Substitutions in a minibinder against a Jannaschia sarcosine oxidase gamma subunit

A lysine near the end of a target helix marks this site, offering its backbone for a hydrogen bond with a binder strand. The target is a Jannaschia protein of the sarcosine oxidase gamma subunit family, and the binder has 79 residues. Nothing here is measured: all structures and effects on binding are computed predictions.

Target sequence: MSEITRVTDLGMITLRGDLATLSGAVEAATGCDAPDTRMMTASGDFRCLWMSPDELLVTCRRDDASELARRLSAALSDGFATVAEVTDARAVFDVSGPHRAAALAKLMPVDFAALAEAEVRRTRLAQVAAACWDEGDRYRVVCFRSVQDYVEAALRNAARGPFPAAFRA

Starting binder sequence: NEWFEYKDYKYLLIRYPYDDDYDDDYDDDDDKRYAYLLTIKMKDGTIVYNWNIKDPDEDELLEIVEKILEMIIDFYENQ

Folding the sequences together gives this model.
Amino acid sequence: MSEITRVTDLGMITLRGDLATLSGAVEAATGCDAPDTRMMTASGDFRCLWMSPDELLVTCRRDDASELARRLSAALSDGFATVAEVTDARAVFDVSGPHRAAALAKLMPVDFAALAEAEVRRTRLAQVAAACWDEGDRYRVVCFRSVQDYVEAALRNAARGPFPAAFRA
Amino acid sequence: NEWFEYKDYKYLLIRYPYDDDYDDDYDDDDDKRYAYLLTIKMKDGTIVYNWNIKDPDEDELLEIVEKILEMIIDFYENQ
């Protein structure tokens, strides 16, 4: 049985700018190494996700997000970086259970069997943009808050089944 | 885009381009890959399913769509 869980305790900070500069500040504040293209790194509760050639997403405990955003803004204040806490501007869902890959493959044009352990995919989820990555026993999905009801419904319907073994999605 | 009827369901099929997940090592050139999003709903619109059909052989597309439609219909009618 696949399950869809709304995640409400995750803090999120977006950073735009020169990735080497951003990564240096993120490493100093969180311990996360600089991520490679389309990959993430982790340190304790922190994650650092490559989102685009000029964008990182840092995740943390929700209670830590405001202070972390302030620290990152201060560290990057002398450059052309943009730092913004987006905790309340995003919606996050976990997809768990034995059919989680098959459920997500109905919605995203991603070959989950070929997905690397720390790989991050930012692509379509049904008709909207989303990012997805592997947290081990679940996939994590992030989307804009403005489309959260659409994404939640799509995920819950895909998770109900069917999950035919004969279909290679 | 236009909704079509199939039994007591309606469906929509949208073709869209997408980038392959991880093919920097692939020697393929710059041919675009396409997927189709099949959206299926009950006639009253209360349940909506989405199903991606990634990079299908185009001469098999209609058969794939019908198989997915019949799978969804069977699942719902036998719940």

That lysine is Lys106, and its backbone partner is binder Asn52, on the fourth strand. The binder's helix covers the target loop around Pro162, while its second and third strands reach target Arg124, Ala126 and Gln127. Each step makes substitutions in the current lead, initially the starting binder.

Step 1. Tyr16Leu + Ala35Ser. Tyr16, on the second strand, rests against target Arg124; Ala35, on the third, has no lasting contact. The variant is predicted to underperform the current lead by a wide margin. It has no reliable placement on the target, so new contacts cannot be read. Leucine may be a poor replacement for a flat ring against arginine, though the serine could also contribute.

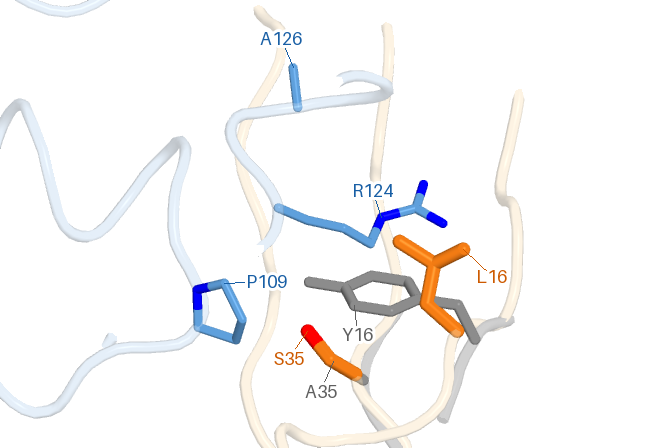
Tyr16Leu + Ala35Ser overlaid on the earlier pose, with old side chains gray, new ones orange, and target Pro109, Arg124 and Ala126 blue. Each close-up shows one of several predicted models, with close polar atoms joined by dashes; the text counts only contacts that most of the models share.

Step 2. Tyr18Trp + Asp20Asn. Both positions lie in a loop, where Tyr18 meets target Pro109 and Asp20 grazes target Arg38 and Arg121. Against the current lead, the pair likely loses heavily on binding. No dependable complex emerges. The larger ring may not fit beside the proline, or removing a negative charge near the arginines may be costly.

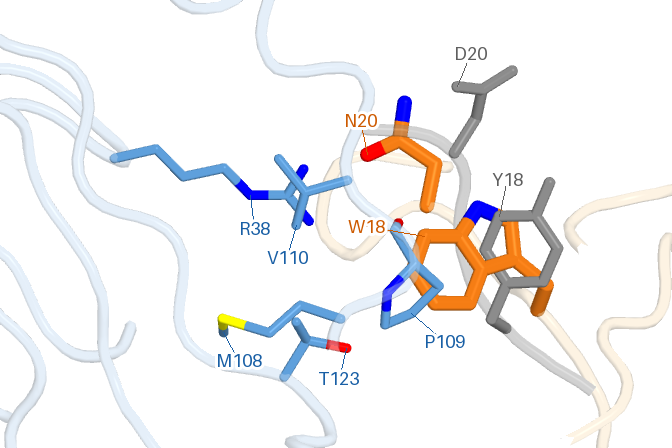
Tyr18Trp + Asp20Asn overlaid on the earlier pose, near target Arg38, Pro109 and Val110.

Step 3. Trp51Gln + Phe75Glu. Trp51, on the fourth strand, lies against target Lys106, Pro162 and Pro164; Phe75, on the helix, covers target Arg160, Gly161 and Pro162. Computed binding comes out far weaker than for the current lead, and the binder's position becomes uncertain. Aromatic faces pack well against proline, so two polar replacements probably leave this loop poorly covered.

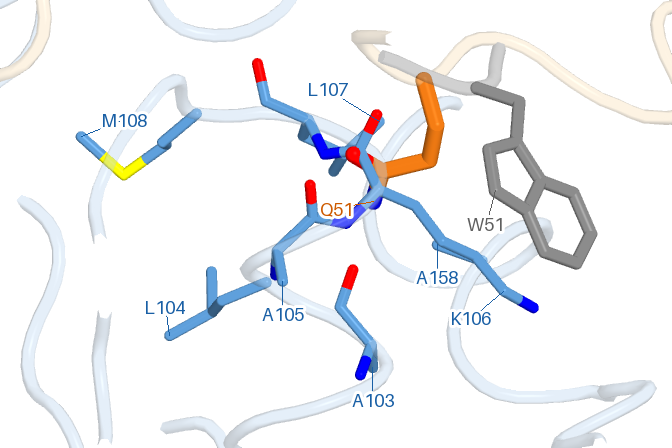
Trp51Gln overlaid on the earlier pose, near target Ala105, Lys106 and Leu107.

Step 4. Tyr49Asp + Asn50Tyr. These fourth-strand residues make only glancing contacts, Tyr49 with target Asn157, Arg160 and Gly161, and Asn50 with target Lys106, Leu107, Ala126 and Ala154. The variant is predicted to outbind the current lead and replaces it. Asp49 forms a salt bridge with target Lys106, while Tyr50 settles against target Leu107, Ala126, Tyr150 and Ala154. Charge pairing, added packing or both could explain the gain.

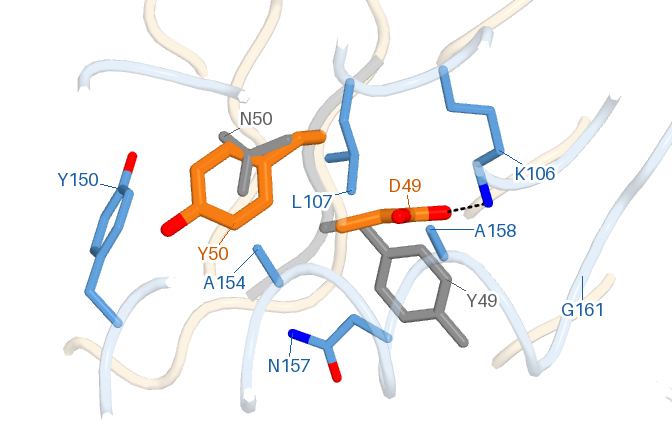
Tyr49Asp + Asn50Tyr among target Lys106, Leu107, Tyr150 and Ala154.

Step 5. Trp51Ser + Phe75Gln. Both original rings touch target Pro162, with Trp51 also reaching Lys106 and Pro164. Against the current lead, a large loss in binding is predicted. The binder finds no convincing position. Both replacements are neutral, which suggests that lost aromatic surface is damaging even without the charge introduced in step 3.

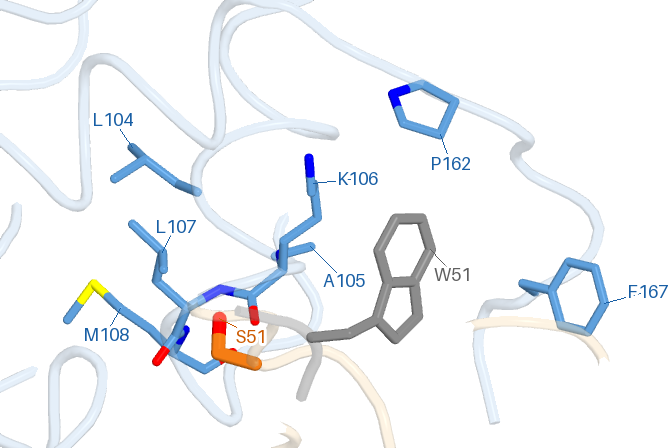
Trp51Ser overlaid on the earlier pose, near target Lys106, Pro162 and Phe167.

Step 6. Ile47His + Gln79Asp. Loop residue Ile47 brushes target Asn157, and the terminal Gln79 brushes target Arg160. Modelled binding comes out weaker than for the current lead. Neither new residue keeps a contact, and the binder also loses Leu37's packing against target Gln127 and the Asp49 salt bridge. Changes at the rim may thus disturb more central interactions.

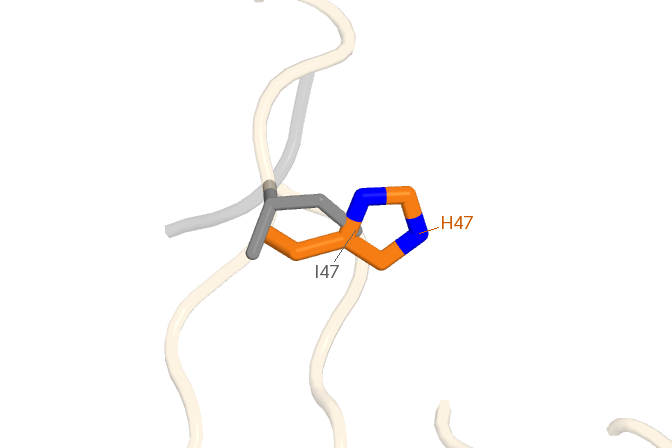
Ile47His, with the old binder overlaid on the new pose and no target residue close enough to draw.

Step 7. Lys67Met + Gln79Asp. Lys67, on the helix, leans on target Phe167, while Gln79 lightly touches target Arg160. This binder is expected to underperform the current lead. Neither replacement engages the target consistently. Asp79 is common to this step and the previous one, making it a suspect, but the lost Phe167 contact could matter too.

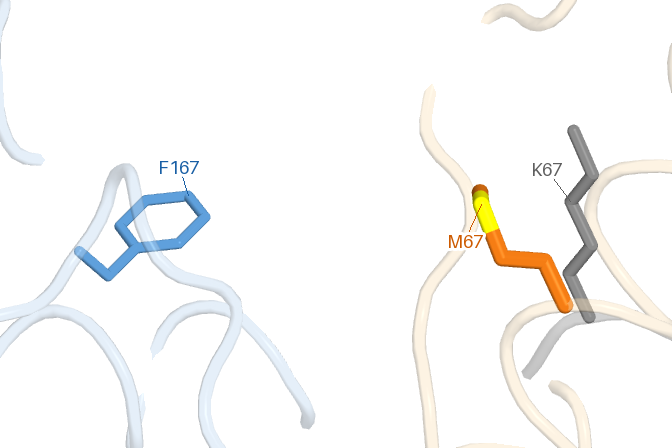
Lys67Met with target Phe167.

Step 8. Lys67Phe + Phe75Asn. These helix residues contact target Phe167 and the Arg160 to Pro162 stretch, respectively. Against the current lead, the pair likely loses by a wide margin on binding. The binder shifts: Phe67 meets target Arg122, Ala129, Ala130 and Phe144, Asn75 has no stable partner, and binder Ile72 leaves target Pro162. The new patch apparently cannot compensate for disrupting the original fit.

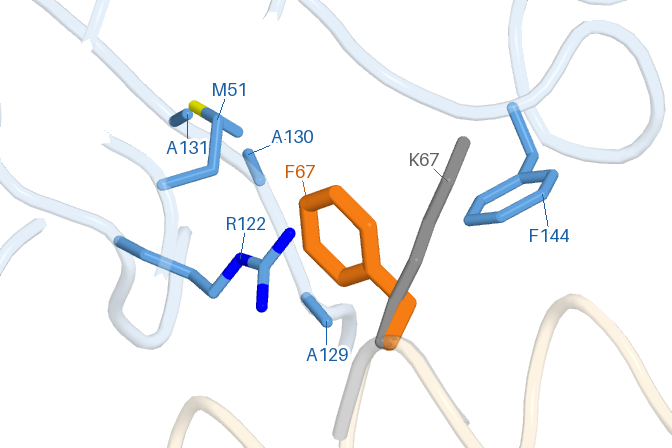
Lys67Phe, with the old binder overlaid on the new pose, near target Arg122, Ala129, Ala130 and Phe144.

Step 9. Met71Lys + Phe75Glu. Met71 lies against target Pro162, Pro164 and Phe167, and Phe75, a helical turn away, shares Pro162. Predicted binding comes out much weaker than for the current lead. No trustworthy arrangement is found, plausibly because placing charges against these largely nonpolar surfaces strips them of water with little return.

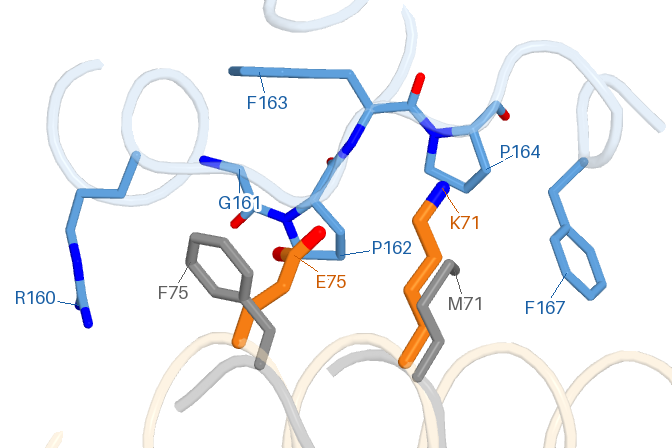
Met71Lys + Phe75Glu overlaid on the earlier pose, near target Arg160, Pro162, Pro164 and Phe167.

Step 10. Tyr16Phe + Lys54Met. Tyr16 now touches target Pro109 and Arg124, and Lys54, on the fourth strand, also touches Pro109. The variant is predicted to outbind the current lead and is carried forward. Phe16 keeps the Arg124 contact, and Met54 spans target Pro109 and Val110. Binder Ile14 gains packing with target Gln127 and binder Asn52 a hydrogen bond to Arg124, although Tyr50 leaves target Tyr150. Shedding a hydroxyl, a charge or both may suit the nonpolar surface around Pro109.

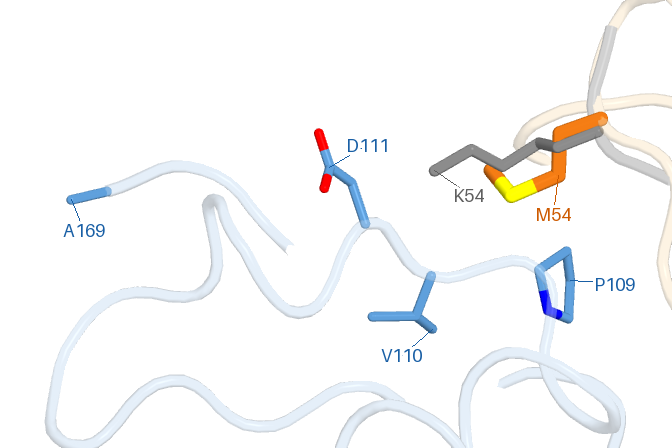
Lys54Met beside target Pro109, Val110 and Asp111.

Step 11. Phe16Tyr + Tyr50Arg. Phe16 rests on target Arg124, and Tyr50 on target Leu107, Ala126 and Ala154. Against the current lead, the pair is predicted to lose heavily on binding. The complex is too uncertain to assign contacts. Since earlier leads tolerate Tyr16, the likelier cause is Arg50, which would direct a charge into a hydrophobic patch.

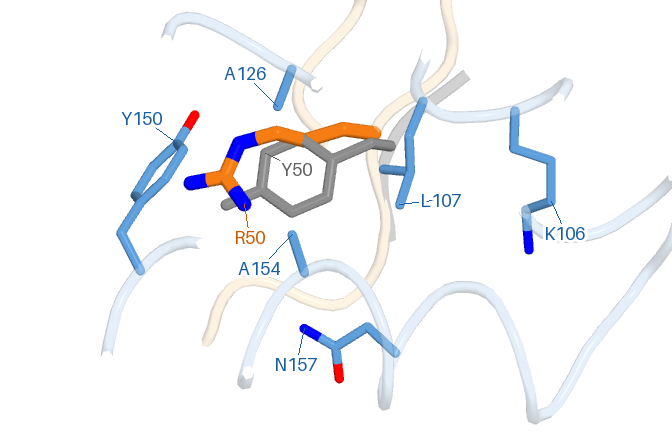
Tyr50Arg overlaid on the earlier pose, near target Leu107, Ala126, Tyr150 and Ala154.

Step 12. Phe16Ile + Leu37Arg. Phe16 contacts target Arg124, while Leu37, on the third strand, covers target Ala126 and Gln127. Computed binding comes out far below that of the current lead, with no well-defined placement. Losing the ring echoes step 1, and a new positive charge in the neighborhood of Arg124 may add to the cost.

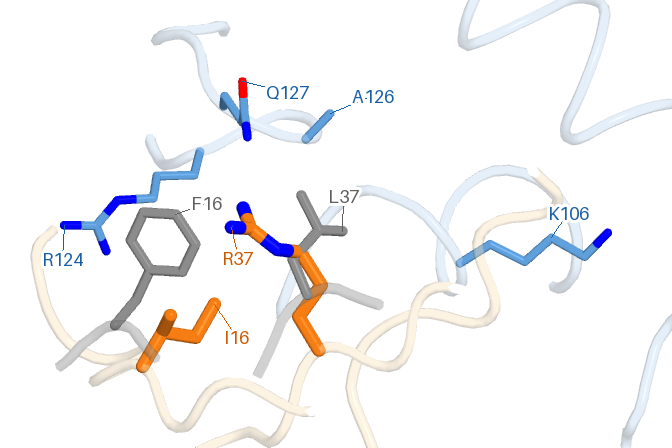
Phe16Ile + Leu37Arg with target Lys106, Arg124, Ala126 and Gln127.

Step 13. Asp20Ala + Phe75Leu. Asp20 has no persistent contact in this lead, whereas Phe75 spans target Arg160, Gly161 and Pro162. The variant is predicted to underperform the current lead. Leu75 reaches only Pro162. Binder Ile68 and Met71 pick up target Phe167, and Ile47 gains a backbone hydrogen bond to target Asn157, but these apparently do not offset the reduced coverage or the missing charge.

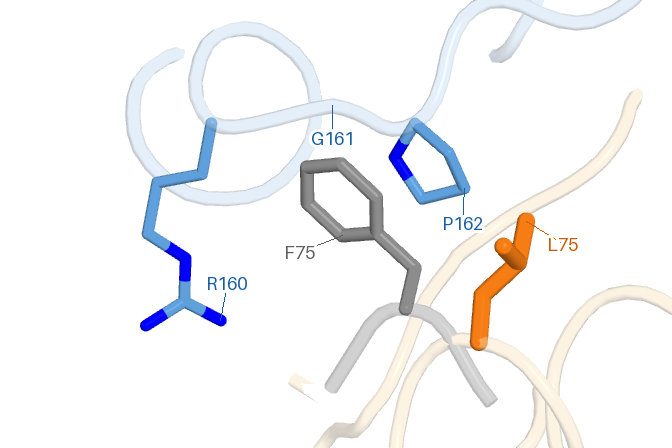
Phe75Leu beside target Arg160, Gly161 and Pro162.

Step 14. Asp49Trp + Phe75Arg. Asp49 pairs with target Lys106, and Phe75 lies across target Arg160 to Pro162. Against the current lead, this combination likely loses on binding. Trp49 trades the salt bridge for packing with target Asn157. Arg75 hydrogen-bonds to the Arg160 backbone and still covers Gly161 and Pro162, perhaps limiting the damage. Binder Val48 loses its backbone hydrogen bond to Arg160, so the cost may extend beyond the salt bridge.

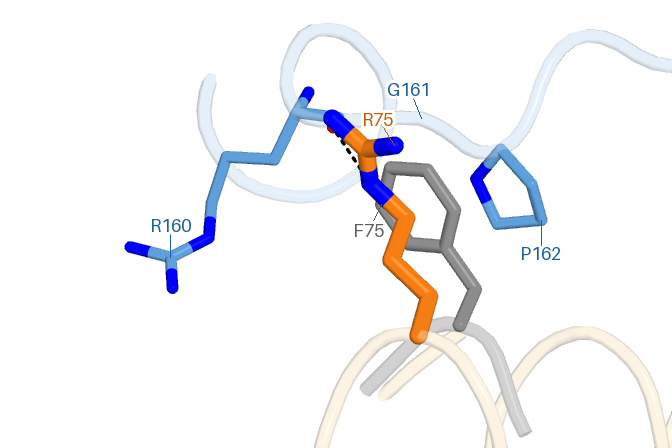
Phe75Arg beside target Arg160, Gly161 and Pro162.

Step 15. Asp49Glu + Met71Glu. Asp49 holds the salt bridge to target Lys106, and Met71 sits against target Pro162. Modelled binding comes out weaker than for the current lead. Glu49 preserves the bridge and adds a hydrogen bond to target Asn157, but Glu71 only skims target Pro162 and Phe163. Lost nonpolar packing is a plausible cause. However, binder Ile14 and Val48 lose contacts both here and in step 14, so replacing Asp49 may also matter.

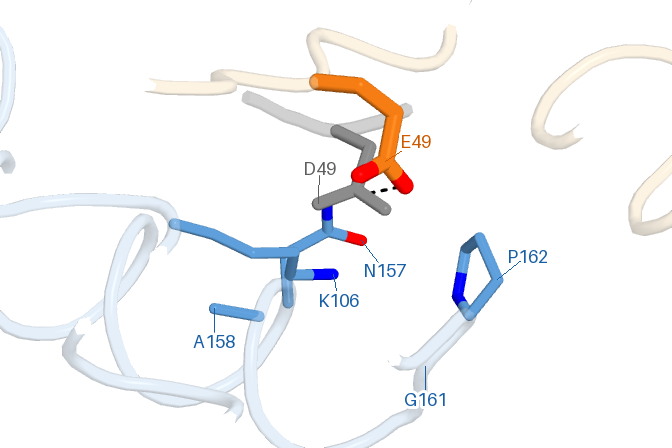
Asp49Glu near target Lys106, Asn157 and Pro162.

Step 16. Tyr50Asn + Met54Ser. Tyr50 covers target Leu107, Ala126 and Ala154, and Met54 covers target Pro109 and Val110. This binder is predicted to outbind the current lead and takes its place. Asn50 retains only Leu107, and Ser54 scarcely reaches Pro109. Binder Phe16 gains target Gln127, and Ile47 a backbone hydrogen bond to target Asn157. Smaller side chains may let the sheet seat better, though the contacts do not clearly explain the gain. The return to Asn50 hints that Asp49 is the useful part of step 4.

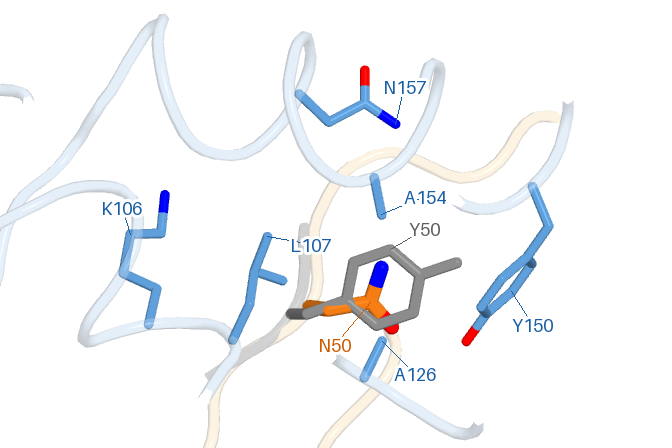
Tyr50Asn among target Leu107, Ala126, Tyr150 and Ala154.

Step 17. Leu37His + Val48Ser. Leu37 lies against target Ala126 and Gln127, and Val48, on the fourth strand, makes a backbone hydrogen bond to target Arg160. Against the current lead, a large loss in binding is expected. The binder moves, leaving His37 in faint contact with target Arg124 and Ser48 unengaged. Binder Tyr18 gains target Val110 and Asp111, while Ile14 and Phe16 leave Gln127. The two original nonpolar side chains may help hold the sheet in position.

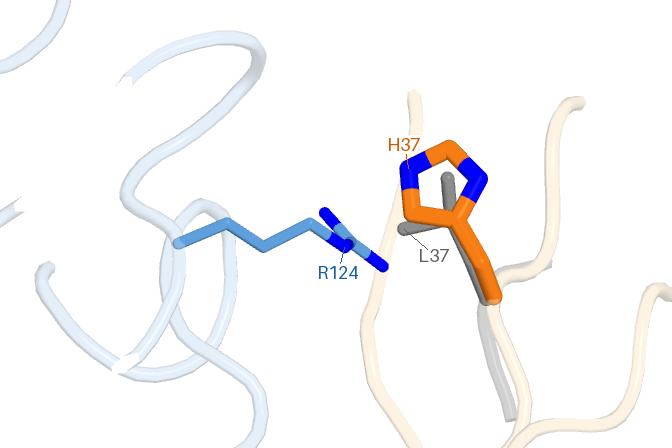
Leu37His, with the old binder overlaid on the new pose, near target Arg124.

Step 18. Phe16Gln + Met71Ile. Phe16 meets target Arg124 and Gln127, and Met71 meets target Pro162. Predicted binding comes out far weaker than for the current lead, and the binder cannot be placed reliably. This again fits a need for a ring at position 16, although branched isoleucine may also suit the helix less well than methionine.

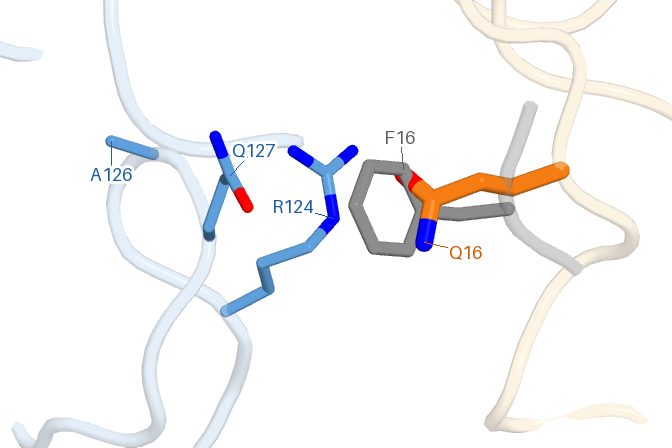
Phe16Gln overlaid on the earlier pose, near target Arg124, Ala126 and Gln127.

The best design overall comes from step 16 and differs from the start by Tyr16Phe + Tyr49Asp + Lys54Ser. It is predicted to bind far better than the starting binder, and its interface is modelled with confidence.

Final binder sequence: NEWFEYKDYKYLLIRFPYDDDYDDDYDDDDDKRYAYLLTIKMKDGTIVDNWNISDPDEDELLEIVEKILEMIIDFYENQ

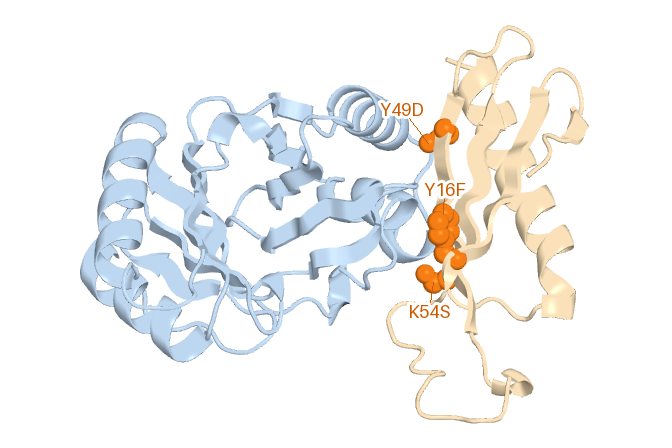
The final complex, with the target pale blue, the binder pale orange, and side chains that differ from the start as orange spheres.

For this target, the predictions favor a hydrogen-bonded strand flanked by aromatic and nonpolar packing, though paired substitutions make each positional preference an inference. The backbones of binder Ile47, Val48 and Asn52 bond to target Asn157, Arg160 and Lys106, respectively, and an aspartate at binder position 49 meets that lysine's charge. The target's Pro162 loop is best covered by Trp51, Met71, Ile72 and Phe75. The surface around target Arg124, Ala126 and Gln127 favors an aromatic ring at binder position 16 and leucine at 37. Nearby, binder Tyr18 covers target Pro109, and binder Asp19 pairs with target Arg121.

Bulk appears unnecessary at binder positions 50 and 54, where asparagine and serine together fare best. The predictions argue against removing the rings at 16, 51 or 75, placing charge at 71 or arginine at 50, making 37 and 48 polar, and ending the chain with aspartate.